Designing an antibody Fv against the monooxygenase component MmoB/DmpM

The target, MmoB/DmpM from Kyrpidia tusciae: MNLKLDSGVLNGCGITMNDSEQARVIAEVMRTKPGVRVSEEPALINIDADRNLVFNMAELSEAMGSDFDVYQFQIEVTAYYGRMVVQDDQVILFANQEEAMKYYKG

The starting Fv: VH: EVKLVESGGDLVKPGGSLKLSCAASGFTFSFFFMSWVRQTPDKRLEWVATILQSGKTTYYPDSVKGRFTISRDNAKNTLYLQIDSLKSEDTAIYFCAREVLFEGMEYWGQGTSVTVSS VL: DIVMTQSPATLSVTPGDRVSLSCRASQTINNKLHWYQQKSHESPRLLIKFASELVSGIPSRFSGSGSGSDFTLSINSVEPEDVGVYYCQNYLSLPYTFGGGTKLEIK

Structure prediction before any mutation:
Amino acid sequence: MNLKLDSGVLNGCGITMNDSEQARVIAEVMRTKPGVRVSEEPALINIDADRNLVFNMAELSEAMGSDFDVYQFQIEVTAYYGRMVVQDDQVILFANQEEAMKYYKG
Amino acid sequence: EVKLVESGGDLVKPGGSLKLSCAASGFTFSFFFMSWVRQTPDKRLEWVATILQSGKTTYYPDSVKGRFTISRDNAKNTLYLQIDSLKSEDTAIYFCAREVLFEGMEYWGQGTSVTVSS
Amino acid sequence: DIVMTQSPATLSVTPGDRVSLSCRASQTINNKLHWYQQKSHESPRLLIKFASELVSGIPSRFSGSGSGSDFTLSINSVEPEDVGVYYCQNYLSLPYTFGGGTKLEIK
């Protein structure tokens, strides 16, 4: 953690994936979403947003042409930042911890 | 406090059936994935079932697929495991666990003992 | 299935010793490895998630390291209360498989 962050740098949320065929499909679907940034580095794919990211498994399954669930999604993710919420059919990341806490604080 | 209490373990004969229950309290049950993990007499741990929030999606390892059925009743805050066609290798202590994908199984019950013997 | 191999099977130590417990996966699992402690007559207790993240409430003498297929749980100064069996778990993909355990005991 750098204590001297640039002014204007915003907290956000995001995932990092190893470059794979499924990760590339996820990236192409998410690239079309407003406010979502996709960056590709050697062997890595990053997907980031300022407020939240929603990964819908039905939408991803359609893009892949095969069934794709939250456990298969977890295989692709090697790191993330923000607060992650996993549900039956989607994975949501929030930059705001208070919004995420509505889904599993207990 | 998060609390999970298993019940229904018994001594049963091979080929029989048994239904285990896990009563949950201290958290919003319907927000969590739930799992069953068993511990055999040699102290080895084996995951045997997971059920997602709505109860519609379930997962099993090949060793129990077709014989074990996990289910949940979100109105009663209760998780179930139906075990059919019991075999001697099903002898174990069965734990229920609250699972959060990307976080793991932080909360476990105390276990209920199943013994399969002729 | 991903096979998790733990060594040693039993580790006998003196309080205050620094100890290391080994876990090897049969294939790469990146950092998706959890560690559990099970004391006598208790259920397993999650200690370390994702190879190195200490769970809230776990003493700081515990730490985890490694990635890929080789992982280590370390206790920098063993306490008598640490006696028990330690399990690693593949958390990359289903089926979530456990190692055979390392029993930690006091000489």

The site includes helical residues V70, Y71, Q74, I75 and K102 to Y104, strand residues Y80 and M84 to Q87, and loop residues such as D69 and D88. Antibody residues carry H: or L: for the heavy or light chain, each numbered sequentially, while target residues have no prefix. Every structure and outcome here comes from a prediction model, with no experimental check. Each mutant is compared with the working design, the best so far.

1. The first mutant combines H:K56R, at a CDR-H2 position without steady target contact, and H:L101H, replacing a CDR-H3 leucine that rests against V70, Y71, Q74 and V86. It underperforms in silico. The histidine turns toward V85 and Y104 and hydrogen-bonds to the V86 backbone, while H:R56 stays unengaged. Giving up the leucine's helix packing may cost more than it returns in this setting.

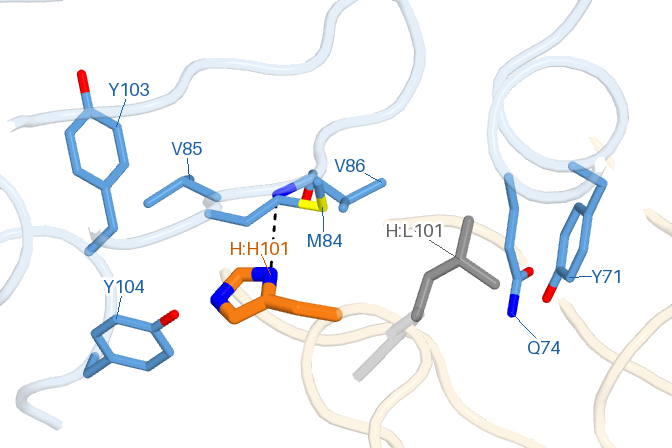
H:L101H near Y71, Q74, V85, V86 and Y104, with the old side chain gray, the new one orange and target residues blue. Here and below, any dashes link polar atoms that lie close in one sampled model; the discussion ignores those that don't recur across predictions.

2. H:K56R is now paired with H:L52K, where the CDR-H2 leucine leans on D88. Predicted affinity rises, and this becomes the working design. H:K52 forms a salt bridge with D69 and a hydrogen bond to the D88 backbone. With H:R56 still making no steady contact, a positive charge between two aspartates is the likely benefit.

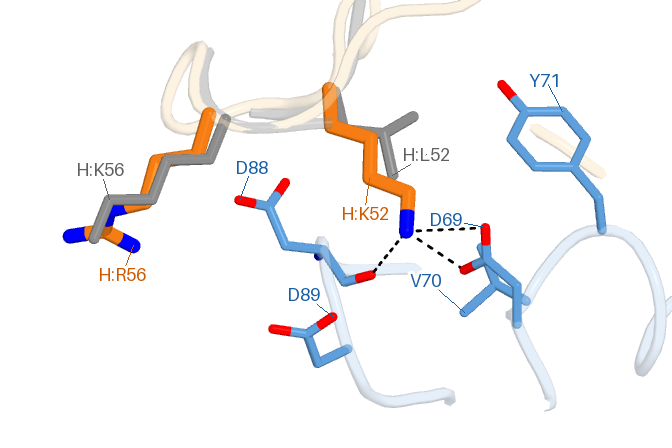
H:L52K and H:K56R with D69, Y71, D88 and D89.

3. In CDR-L3, L:Y91T replaces a tyrosine that touches Q74 and bonds to it through its backbone, and L:L94A trims a leucine lying against Y71. The modelled interface deteriorates sharply, leaving no reliable binding pose. Shrinking both side chains probably removes support for the helix.

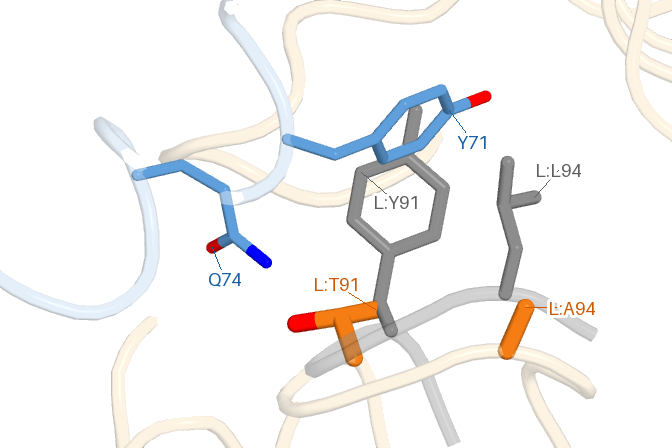
L:Y91T and L:L94A beside Y71 and Q74.

4. H:F33M changes a CDR-H1 ring that contacts V70, Y71 and V86 to D88, while H:F102L changes a CDR-H3 ring among F73, Q74, V77, Y80, M84 and V86. Predicted binding is about level, and the working design stays. The methionine keeps only Y71, and the leucine loses F73 and V86. New salt bridges may compensate: H:R56 reaches D88, and H:K52 switches from D69 to D89.

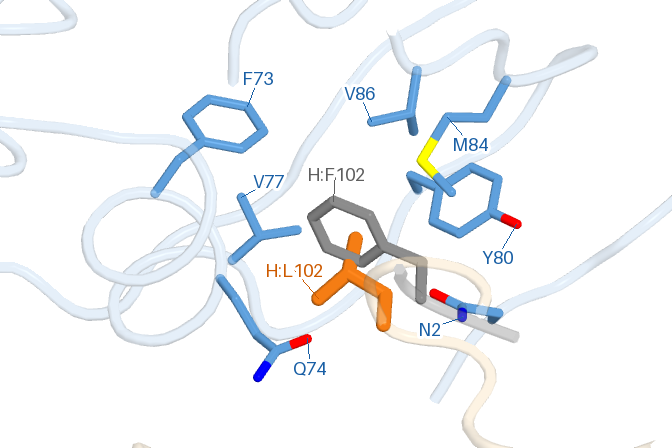
H:F102L among F73, Q74, V77, Y80, M84 and V86.

5. H:F27L alters a CDR-H1 residue currently without steady contact, and H:L101H again replaces the leucine against V70, Y71, Q74 and V86. The mutant outperforms in silico, so both carry forward. H:H101 packs against V85, V86 and Y104 and bonds to the backbones of V86 and Y103. H:L27 and H:V2 reach G106, and H:V100 meets Y104. This broader hold on the target's C-terminal end may explain the contrast with mutant 1, though neither substitution is isolated.

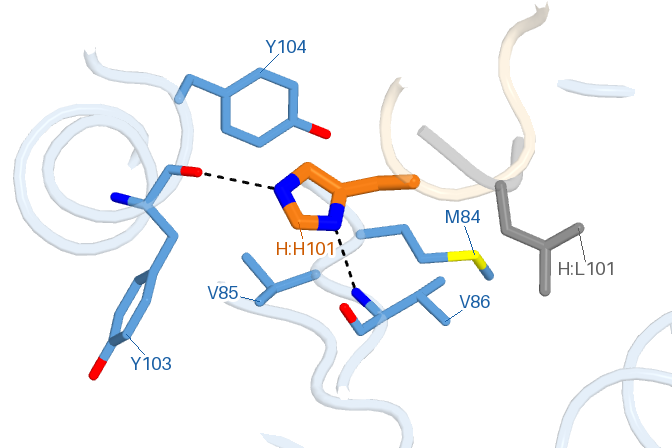
H:L101H near V85, V86, Y103 and Y104, with the old binder laid onto the new pose.

6. H:Q53R replaces a CDR-H2 glutamine that touches Q87 and hydrogen-bonds with D88, and H:H101F replaces the histidine bonded to V86 and Y103. The result is a poorer predicted binder. The arginine finds the V86 backbone, but the phenylalanine settles against V70, Q74 and V86, and the G106 contacts disappear. Its ring cannot supply histidine's hydrogen bonds, a plausible cause.

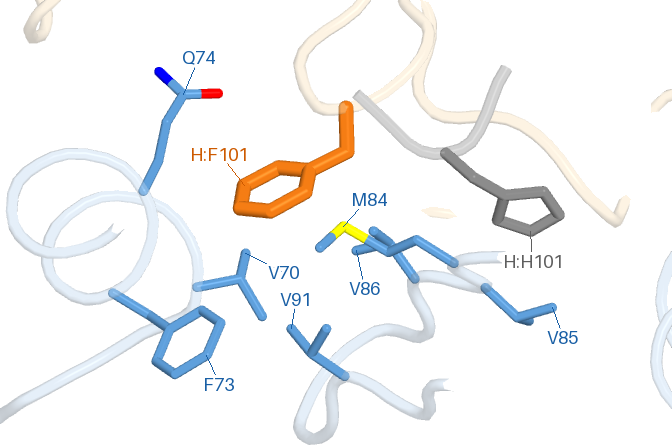
H:H101F near V70, Q74, V85 and V86.

7. H:F102L, at a ring now contacting V70, Y71, Q74 and V86, comes with L:L94I, at the leucine against Y71. Predicted affinity falls steeply, and the model finds no convincing pose. H:F102L was tolerated in mutant 4, so the altered CDR-H3 setting, isoleucine's different branching, or both may be responsible.

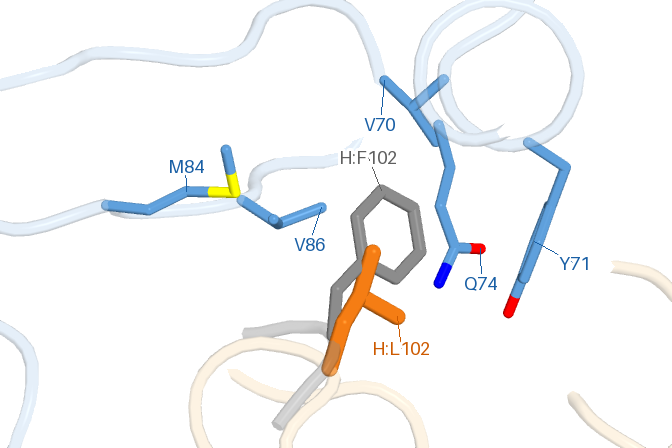
H:F102L with V70, Y71, Q74 and V86, the mutant laid onto the earlier design's pose.

8. H:F102M changes the same ring, alongside L:K49R at a framework position with no steady contact. This mutant is expected to be a weaker binder. The methionine keeps Q74 but shifts toward V77, Y80 and M84, and the arginine stays unengaged. Beside H:H101, a ring may be needed to cover V70 and Y71.

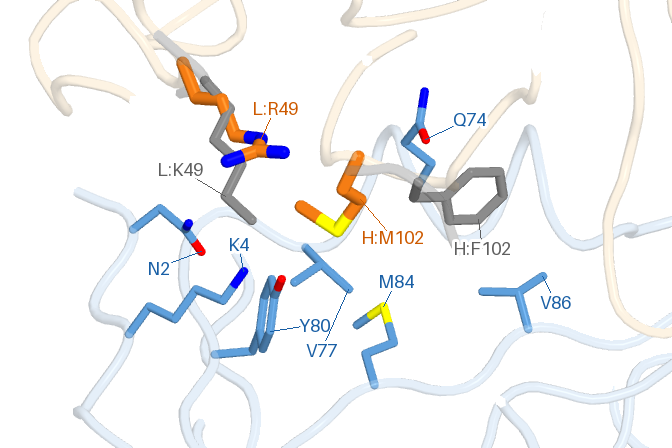
H:F102M and L:K49R with K4, Q74, V77, Y80 and M84.

9. H:Y59D replaces a CDR-H2 tyrosine that bonds to D69 and packs against Y71, while L:N30S changes a CDR-L1 residue that only grazes T78. The modelled interface deteriorates. The serine still grazes T78, and the aspartate hardly reaches Y71. Lost packing and a negative charge near D69 probably both hurt.

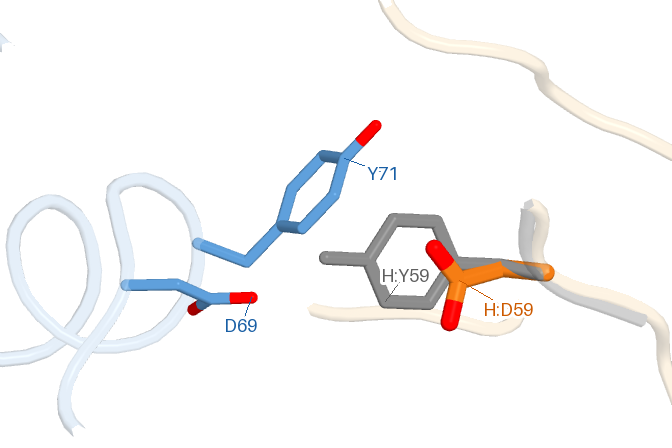
H:Y59D beside D69 and Y71.

10. H:F33G removes the ring spanning V70, Y71 and V86 to D88, and H:T50I enlarges a CDR-H2 residue that brushes Y71. Predicted affinity falls. Glycine makes no steady contact, isoleucine gets no firmer hold on Y71, and H:K52 loses its D69 salt bridge. The vacated space seems to go unfilled.

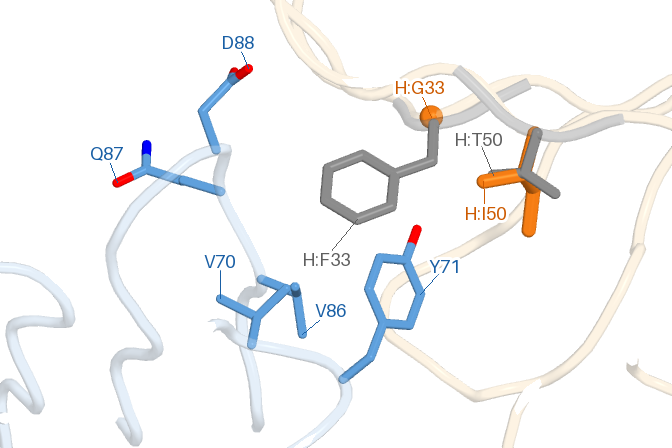
H:F33G and H:T50I with V70, Y71, V86, Q87 and D88.

11. H:F31H swaps a CDR-H1 ring resting on K102 and Y103, and L:K32E reverses the charge of a CDR-L1 lysine bonded to the Q74 and V77 backbones. The mutant underperforms badly in silico, with no trustworthy pose. Glutamate cannot donate hydrogen bonds to backbone carbonyls, which may explain it, although the more polar ring could contribute.

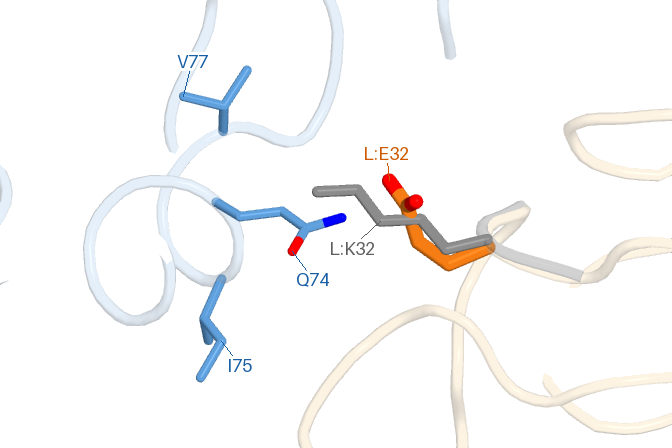
L:K32E near Q74, I75 and V77, the mutant laid onto the earlier design's pose.

12. H:Q53I replaces the glutamine at Q87 and D88, and H:R98I replaces a CDR-H3 arginine bonded to the G106 backbone. The modelled interface improves, giving a new working design. H:I53 retains the Q87 packing and its own backbone bond to D88, while H:I98 has no steady contact. H:T28 gains a bond to the K105 backbone as the G106 contacts vanish. These exchanges do not clearly explain the gain.

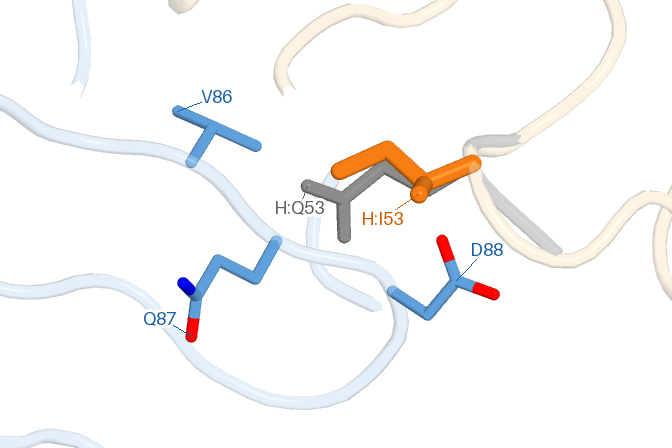
H:Q53I beside V86, Q87 and D88.

13. H:H101L restores leucine where histidine bonds to V86 and Y103, and H:F102L replaces the ring against V70, Y71, Q74, M84 and V86. This is a poorer predicted binder. The pose shifts, with H:L101 returning to V70 and Y71 and H:L102 moving toward V77 and Y80. Several CDR-H1 contacts with K102, Y104 and K105 go, suggesting that the replaced pair helps position that loop.

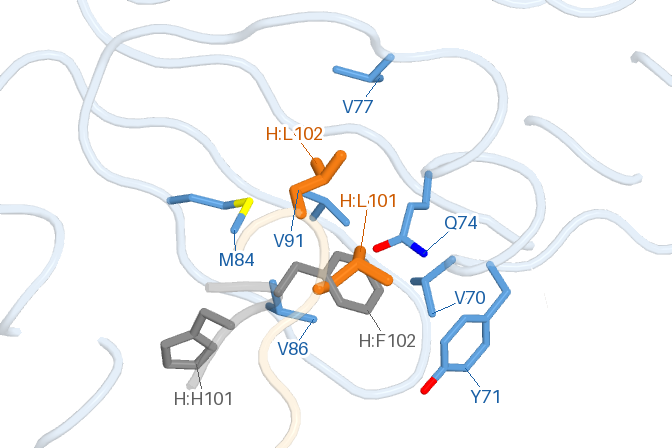
H:H101L and H:F102L among V70, Y71, Q74, V77, M84 and V86.

14. H:F31E puts an acid in place of the ring on K102 and Y103, and H:Y59F removes the hydroxyl from the tyrosine at D69 and Y71. The mutant is expected to be a far weaker binder, and no dependable pose emerges. Both polar replacements for H:F31 coincide with this failure, hinting that its hydrophobic ring matters, but losing the D69 bond could count too.

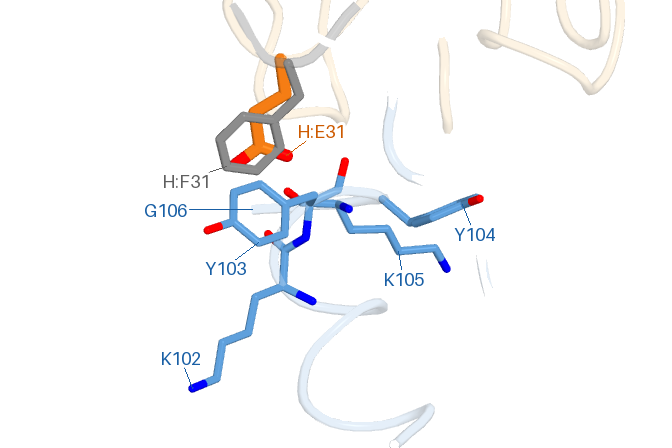
H:F31E near K102, Y103 and Y104, the mutant laid onto the earlier design's pose.

15. H:T50L enlarges the threonine that skims Y71, and H:K52W replaces the lysine linking D69 and D88. Predicted affinity drops heavily. Both new residues pack against Y71, and tryptophan also covers D69, V70 and D88, but the salt bridge is gone and H:Y59 loses Y71. Crowding, and covering aspartates without a countercharge, are plausible causes.

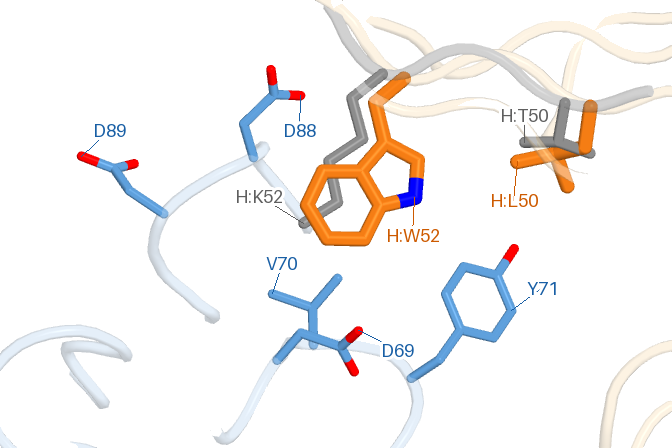
H:T50L and H:K52W with D69, V70, Y71 and D88.

The best design is mutant 12, carrying H:F27L, H:L52K, H:Q53I, H:K56R, H:R98I and H:L101H. It is a far better predicted binder than the start, with a confidently modelled interface.

Its sequence: VH: EVKLVESGGDLVKPGGSLKLSCAASGLTFSFFFMSWVRQTPDKRLEWVATIKISGRTTYYPDSVKGRFTISRDNAKNTLYLQIDSLKSEDTAIYFCAIEVHFEGMEYWGQGTSVTVSS VL: DIVMTQSPATLSVTPGDRVSLSCRASQTINNKLHWYQQKSHESPRLLIKFASELVSGIPSRFSGSGSGSDFTLSINSVEPEDVGVYYCQNYLSLPYTFGGGTKLEIK

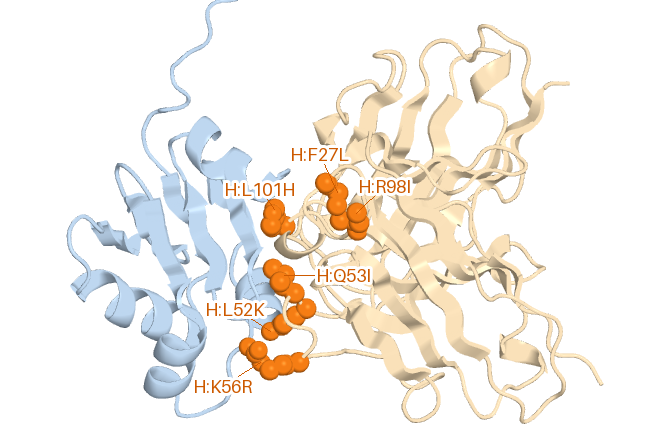
The final complex, with the target pale blue, the binder pale orange and side chains that differ from the start as orange spheres.

The predictions favor aromatic rings at H:F33 and H:F102 over V70, Y71 and V86, with H:Y59 and L:L94 also against Y71 and L:Y91 beside Q74. Around D69 and D88, they favor a positive charge at H:K52 and hydroxyls at H:S54 and H:Y59, while a hydrophobic H:I53 can sit against Q87. Hydrogen-bond donors suit the target's exposed backbone: L:K32 at Q74 and V77, and, given suitable surroundings, H:H101 at V86 and Y103. H:F31 and H:F32 cover K102 to Y104 with rings.

The models disfavor acids at H:31, H:59 and L:32, added bulk at H:50 and H:52, and stripped-down side chains facing Y71 and Q74. Because all substitutions came in pairs, these preferences for individual positions remain inferences.